# Mutating a nanobody against a Pseudomonas DUF4398 protein

The target is a DUF4398 domain-containing protein from Pseudomonas: MKTSPAVTHPKSLLAALALGGTLLLTGCAGNPPTEQFAVTNTVVKSAVAAGGPEYAPVPMKAAQDKLAAAESLLRDDQYEQARMMAEQAEWDARVAERTALATKAQKTLQDSQQGVQQIREEGARTPIIVQ

The starting nanobody is: QVQLQESGGGLVQAGGSLRLSCAASGSISSLFLMDWDRQAPGKQRELVATIFSGGVTIYADSVKGRFTISRDNAKNTVYLQMNSLKPEDTAVYYCNAINDPSSDDRGVYWGQGTQVTVSS

This is the structural model for those sequences.
């Protein structure tokens, strides 16, 4: 159910409101979206800890930028917009985390394979190279 | 580079209070957010409270109304005031922070954790 990442996508209220959701949002100042922000903060931190800035910089930056935008929306009492932006940030962070973990595992395997290859080459008689 | 160190944990009876401190070795005014997380034995780490650089605060539902996160920029310290403590608040509490997204250094800074134990 993840919407496209573009900020210009219609707020879900238009899509969700075939049944009158715009009126609901107009009448509901609501509660701050505390649960979504808690999830998003946790996932963003996990993605950074997994190495997202180094190994998945594009989705990592997108996640952090969207969380910053969500905080700004929350400060302006734009609760539903803040929730939606925080949800988008969560998904980008999950992508960053998975990408970073996979990349680190592959690099570790490659480093181990290079170490084995170097040991094999050192164990074999190497011809003297004449200049 | 920012280093974080928690203090203030300990043993307290239910209904009591503790104040956790997270001292930063660097300016916290450039940080995007600072969190208190906790992890109880056998459970996943969960967010307890957040303070953003803009001053917005967010709390987990389980602690709302009992815990207060605050920041003292002059002391480079973030606090978690924990009131009306319950046995289910027993956990290791971690301070952590993320730099502003425009920063070149976008790592997470973690504290070591401080144990809070609430007895019945």
């Amino acid at each position: 159910m993840k919407t496209s990442p573009a900020v210009t996508h219609p707020k879900s209220l238009l899509a969700a409101l075939a049944l009158g959701g715009t009126l609901l949002l107009t009448g509901c100042a609501g509660n701050p979206p505390t649960e979504q922000f808690a999830v998003t903060n946790t996932v963003v931190k996990s993605a950074v800890a997994a190495g997202g800035p180094e190994y998945a910089p594009v989705p990592m930056k997108a996640a952090q930028d969207k969380l910053a935008a969500a905080e700004s929306l929350l400060r302006d009492d734009q609760y539903e917009q803040a929730r939606m932006m925080a949800e988008q940030a969560e998904w980008d962070a999950r992508v960053a985390e998975r990408t970073a973990l996979a990349t680190k595992a592959q690099k570790t395997l490659q480093d181990s394979q290079q170490g084995v290859q170097q040991i094999r080459e050192e164990g074999a008689r190497t011809p003297i190279i004449v200049q | 580079q920012v280093q974080l160190q928690e203090s203030g944990g300990g043993l307290v009876q239910a209904g009591g209070s503790l104040r956790l401190s997270c001292a930063a070795s660097g300016s916290i005014s450039s940080l995007f957010l600072m969190d208190w997380d906790r992890q109880a034995p056998g459970k996943q780490r969960e967010l307890v409270a957040t303070i953003f650089s803009g001053g917005v605060t967010i709390y987990a539902d389980s602690v709302k109304g009992r815990f207060t996160i605050s920041r003292d920029n002059a002391k480079n310290t973030v606090y978690l005031q924990m009131n009306s403590l319950k046995p289910e608040d027993t956990a290791v509490y971690y301070c952590n922070a993320i730099n502003d997204p425009s920063s070149d250094d976008r790592g997470v800074y973690w504290g070591q954790g401080t144990q809070v134990t609430v007895s019945s």

Numbering is sequential along each chain rather than by an antibody scheme. Every structure and effect described here comes from a computed prediction of the interface, not from measurement.

The site is mostly helical. Target F37, L67 and L74 offer a hydrophobic surface, bordered by E71 and R75, which the binder covers with F32 of CDR1 and F52, V56 and I58 of CDR2. Nearby, target N41 hydrogen-bonds to binder T50, while target K45 forms salt bridges with binder D35 and D37 and a hydrogen bond with N96 of CDR3.

## Mutant 1: I58→L/N99→S

In CDR2, I58 rests against target T34, F37 and L74, while N99 in CDR3 has no steady contact. The pair is favored by the calculation and becomes the best design so far.

L58 keeps target F37 and L74 but leaves T34, and S99 grazes target Q64. Hydrogen bonds appear from binder D35 to target N41, and from the backbones of binder G54 and Y59 to target E71 and T34, respectively. Leucine may let CDR2 settle more closely, though neither mutation can be credited alone.

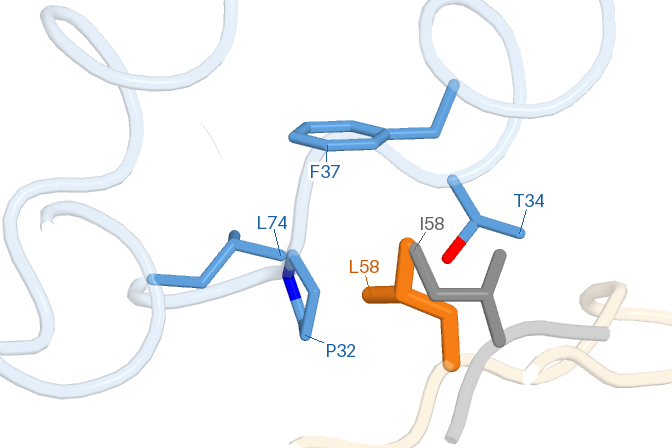
I58→L beside target P32, T34, F37 and L74, with the old side chain gray, the new one orange and target residues blue. Only one of the repeated predictions is pictured each time, with dashes for its possible hydrogen bonds; the discussion ignores those that don't recur across predictions.

## Mutant 2: F32→L/V56→K

Binder F32 lies on target L67 and A68, and binder V56 on target E71, L74 and R75. Predicted affinity is far lower than for the best design so far.

No reliable pose emerges. A smaller side chain on one hydrophobic contact or a charge on the other could be responsible.

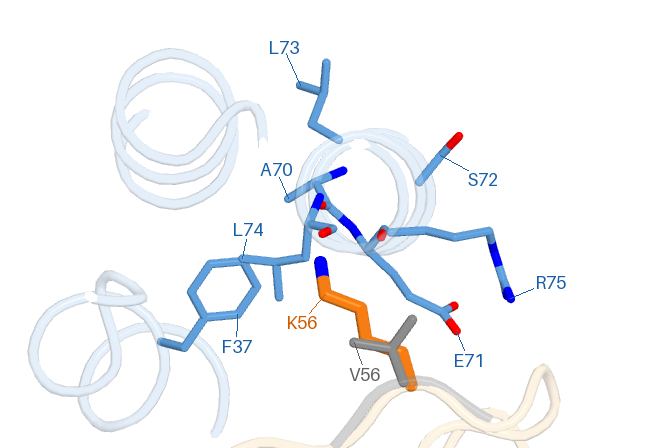
V56→K laid onto the earlier pose, near target E71, L74 and R75.

## Mutant 3: V56→I

This mutation adds one carbon to the CDR2 valine that meets target E71, L74 and R75. The modelled interaction gets weaker, so valine stays.

I56 holds target L74 and R75 but loses E71, as does the backbone of binder G54. Binder F52 and V108 also lose contacts that the best design so far makes with target L67 and A49. The extra bulk probably nudges the nanobody out of position.

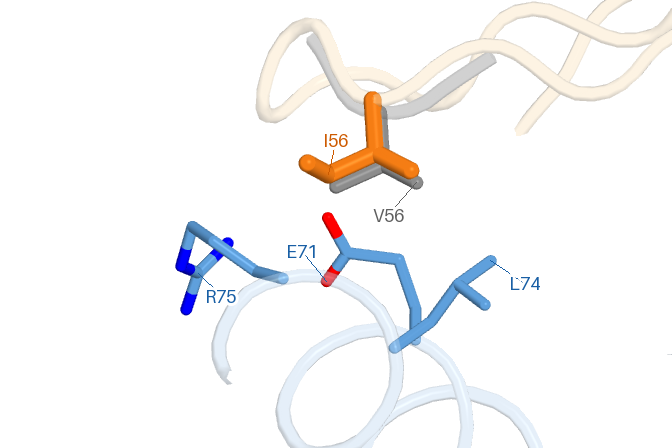
V56→I with target E71, L74 and R75.

## Mutant 4: S53→D/I98→Y

S53 in CDR2 only brushes target E71, whereas I98 in CDR3 sits against target V44 and K45. The calculation strongly disfavors the combination.

The nanobody cannot be placed with confidence. Aspartate may repel target E71, or tyrosine may be too large for the space beside the helix.

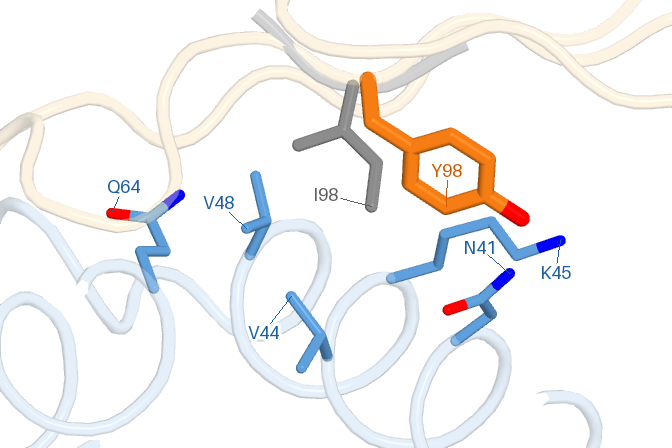
I98→Y laid onto the earlier pose, near target V44, K45 and V48.

## Mutant 5: L33→I/G107→Y

Both binder residues make only glancing contact, L33 in CDR1 with target N41 and L67, and G107 in CDR3 with target V48. Together the mutations are predicted to be very damaging.

There is no dependable pose to inspect. With so little direct contact to lose, altered loop shape or crowding by the tyrosine ring is a plausible cause.

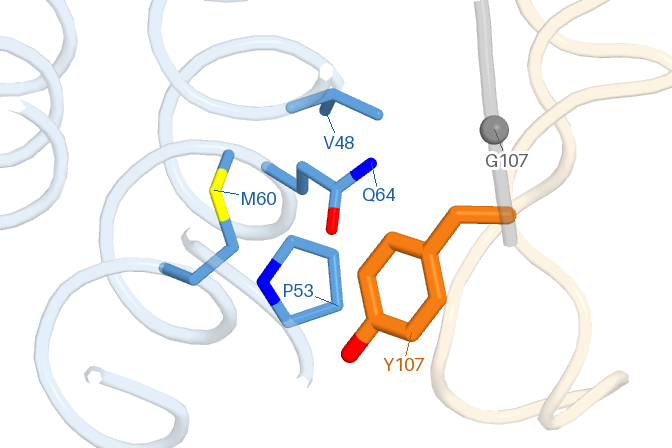
G107→Y with target V48, P53, M60 and Q64.

## Mutant 6: F32→W/Y59→W

Binder F32 covers target L67 and A68, and Y59 in CDR2 hydrogen-bonds through its backbone to target T34. With both tryptophans, predicted affinity is lower.

W32 keeps the old contacts and adds a hydrogen bond to target E71, but W59 hardly reaches target T34. Binder F52 and V56 come away from target L67 and E71, respectively. The new bond apparently cannot make up for a less snug CDR2.

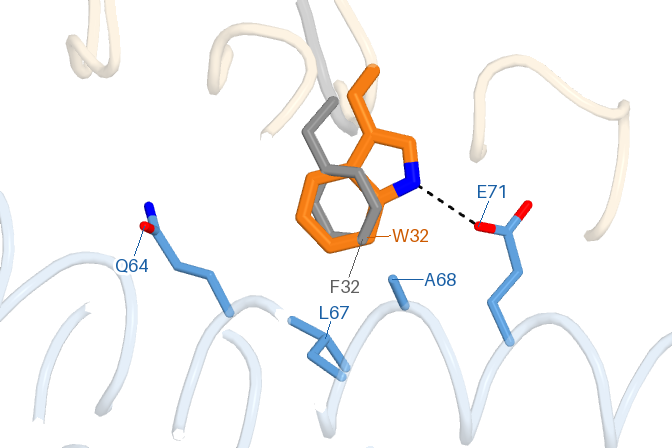
F32→W with target Q64, L67, A68 and E71.

## Mutant 7: L58→D/I98→L

Binder L58 contacts target F37 and L74, and binder I98 contacts target V44 and K45. The modelled interaction gets much weaker.

No convincing complex results. Aspartate is the likelier culprit, since burying a charge against phenylalanine and leucine is costly, but this pair does not separate the two effects.

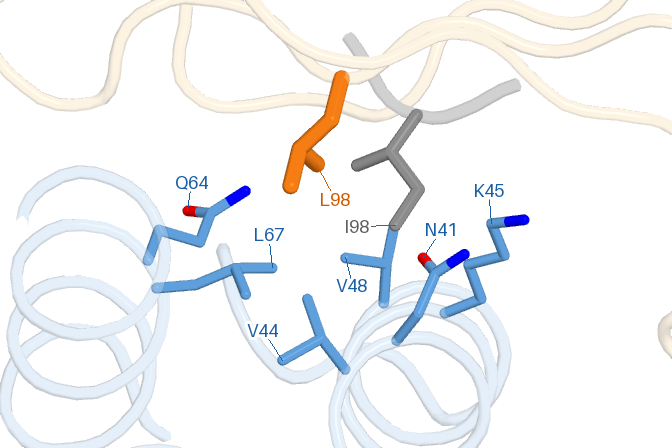
I98→L among target residues including V44, K45 and V48.

## Mutant 8: V56→K

Lysine now replaces the binder valine facing target E71, L74 and R75, with F32 left intact. It is strongly disfavored by the calculation.

The pose is again uncertain, so this mutation would suffice to explain mutant 2. Lysine might pair with target E71, but it also brings a positive charge near R75. Taken with the isoleucine result, this suggests a spot suited to a small, uncharged side chain.

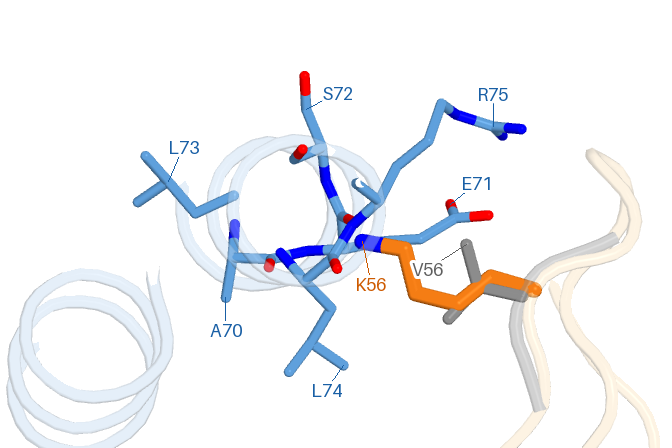
V56→K laid onto the earlier pose, beside target A70 through R75.

## Mutant 9: D35→T

D35 in CDR1 hydrogen-bonds to target N41 and forms a salt bridge with target K45. Threonine here gives far lower predicted affinity.

The calculation finds no trustworthy arrangement. Threonine can hydrogen-bond but has no charge, so the carboxylate's ability to serve both partners is probably what matters.

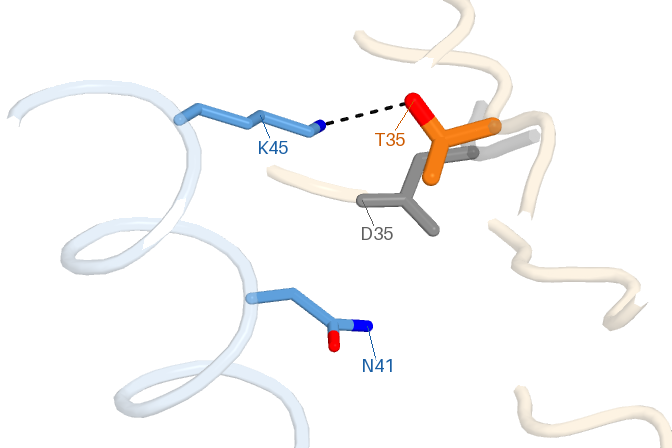
D35→T with target N41 and K45.

## Mutant 10: L33→I

Binder L33, which skims target N41 and L67, is mutated this time without a change at G107. The swap is predicted to be severely damaging.

No pose is reliable, and the sparse contacts do not explain the effect. Branching closer to the backbone may disturb CDR1. Since this mutation could account for mutant 5, the effect of G107→Y remains unknown.

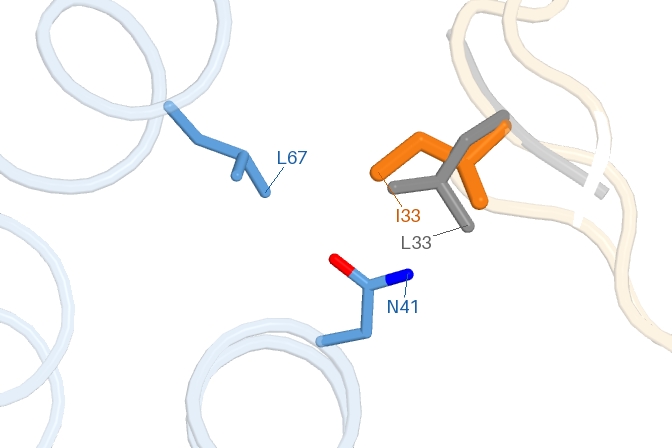
L33→I with target N41 and L67.

## Mutant 11: G107→E

An acidic side chain is added where the CDR3 glycine lightly touches target V48. The calculation disfavors it.

E107 still just grazes target V48, but binder F52 loses target L67, and binder G54 and V56 lose target E71. Replacing a flexible glycine may shift the nanobody enough to loosen CDR2 from a distance.

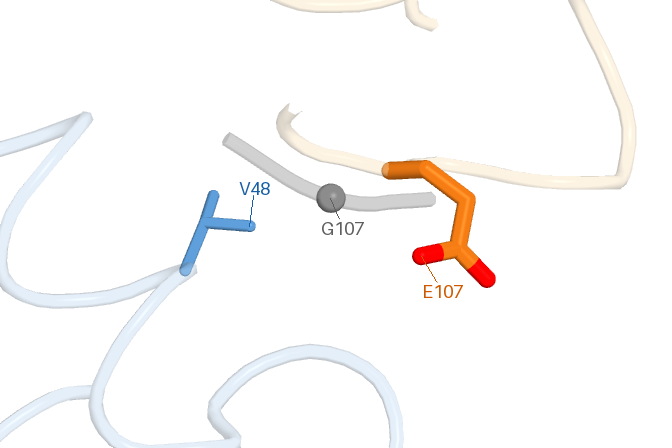
G107→E with target V48.

## Mutant 12: G54→P/V108→F

The backbone of G54 in CDR2 hydrogen-bonds to target E71 and R75, and V108 in CDR3 lies against target K45, V48 and A49. Predicted affinity drops steeply.

The binding geometry is left unresolved. Proline has no backbone NH to donate and restricts the turn, while phenylalanine may crowd the target helix. Either could be enough.

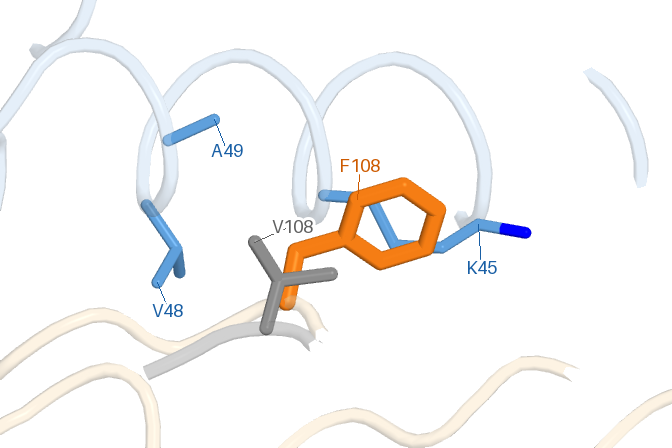
V108→F laid onto the earlier pose, with target K45, V48 and A49.

## Mutant 13: L58→V

This mutation shortens the CDR2 side chain that reaches target F37 and L74. The result is a much weaker modelled interaction.

No confident placement remains. Hydrophobicity alone seems insufficient here, and valine is probably too short to span both target residues.

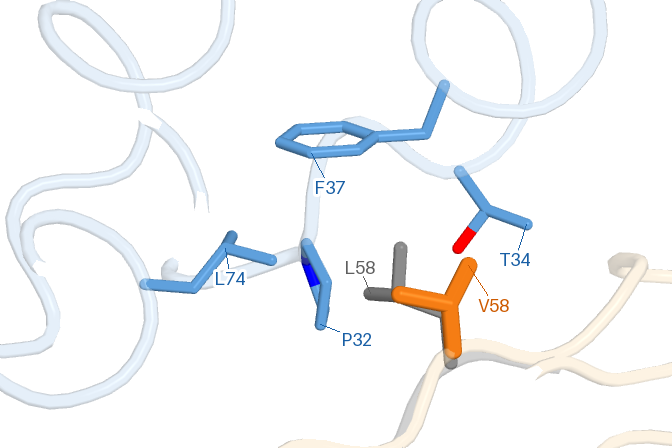
L58→V laid onto the earlier pose, with target P32, T34, F37 and L74.

## Mutant 14: F52→I/N96→D

Binder F52 nestles among target F37, L67 and E71, and binder N96 both leans on and hydrogen-bonds to target K45. This pair is heavily disfavored by the calculation.

New contacts cannot be read from the uncertain pose. Aspartate looks complementary to lysine, but it would add another acid near binder D35 and D37, and isoleucine lacks the broad face of an aromatic ring. Either change may contribute.

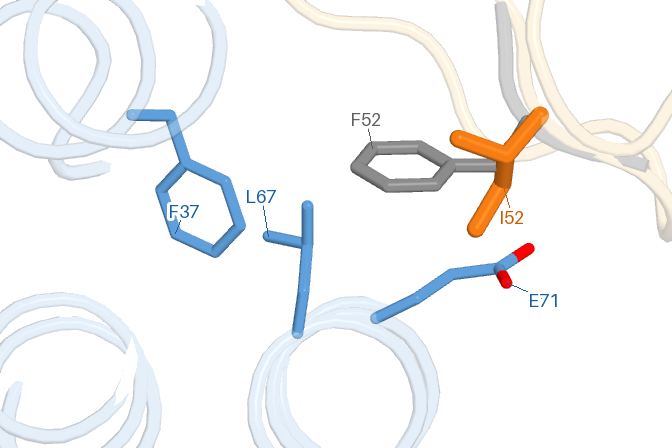
F52→I laid onto the earlier pose, with target F37, L67 and E71.

## Mutant 15: G54→N/L58→I

Binder G54, whose backbone bonds to target E71 and R75, gains a side chain, while L58, on target F37 and L74, reverts to isoleucine. The mutations are predicted to be highly damaging.

The complex has no well-defined pose. Isoleucine was compatible with one in the starting design, which casts suspicion on the loss of glycine, although the reversion may add to the cost.

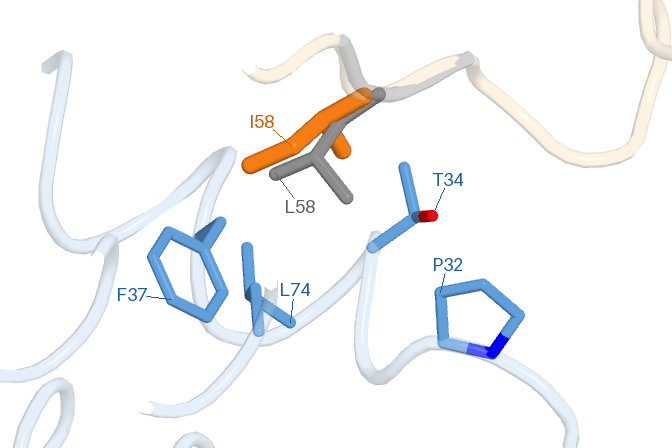
L58→I laid onto the earlier pose, with target P32, T34, F37 and L74.

## Mutant 16: M34→V

M34 lies between L33 and D35 in CDR1 and makes no lasting contact with the target. Valine is predicted to be advantageous, and this mutant replaces mutant 1 as the best design so far.

V34 has no steady contact either, so the contacts do not explain the gain. This position usually points into the nanobody core, where valine may help to position its neighbors.

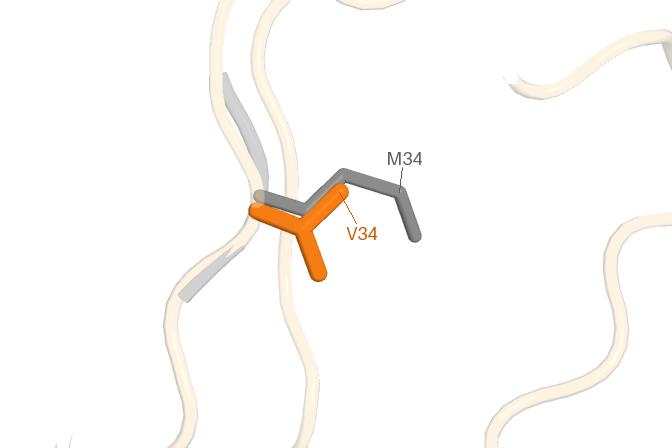
M34→V, with no target residue close enough to be drawn.

## Mutant 17: I98→L/D100→N

With V34 in place, the mutations fall on CDR3 residues I98, which touches target V44 and K45, and D100, which has no steady contact. The modelled interaction gets stronger, and both are kept.

L98 lies against target V48 instead, N100 makes no stable contact, and binder V108 loses target A49. The shifted packing, the removal of a negative charge, or both may help. Leucine's acceptance here also points toward L58→D as the problem in mutant 7, though the backgrounds differ.

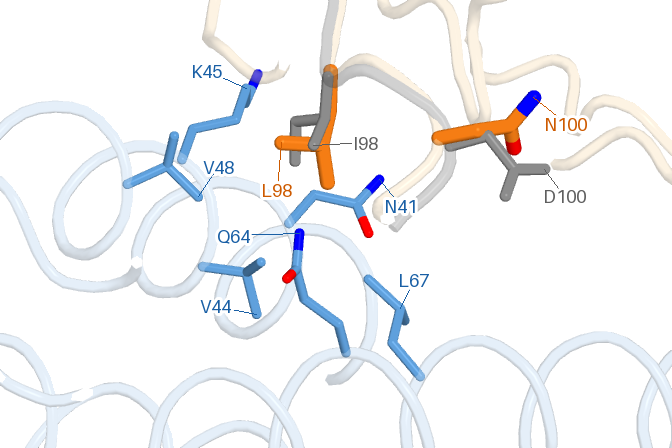
I98→L/D100→N with target N41, V44, K45, V48, Q64 and L67.

## The final design: M34→V/I58→L/I98→L/N99→S/D100→N

Mutant 17 is the best overall, with a confidently modelled interface and far higher predicted affinity than the start.

Its sequence is: QVQLQESGGGLVQAGGSLRLSCAASGSISSLFLVDWDRQAPGKQRELVATIFSGGVTLYADSVKGRFTISRDNAKNTVYLQMNSLKPEDTAVYYCNALSNPSSDDRGVYWGQGTQVTVSS

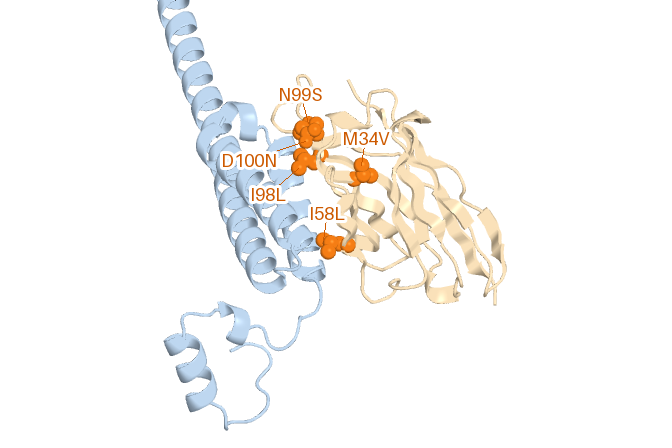
The final complex, with the target pale blue, the binder pale orange and side chains that differ from the start as orange spheres.

## What this target wants from a binder

The predictions favor a closely fitted hydrophobic cover for target F37, L67 and L74. On the binder, that means leucine at 58 and compact valine at 56. Phenylalanines at 32 and 52 complete the cover, though each was changed only as part of a pair.

At target N41 and K45, the predictions favor an aspartate at binder 35, accompanied by hydrogen bonds from T50 and N96. The best model also keeps backbone bonds from binder G54 and Y59 to target E71 and T34, and sets the aliphatic binder residues L98 and V108 against target V48. Binder positions with little or no contact count too, with leucine preferred at 33, valine at 34 and glycine at 107.

The changes to avoid, by these calculations, are extra bulk or positive charge at binder 56, a shorter side chain at 58, loss of the acid at 35, isoleucine at 33 and glutamate at 107. Paired mutations also suggest caution about replacing binder G54 or putting aromatic rings at 98 and 108.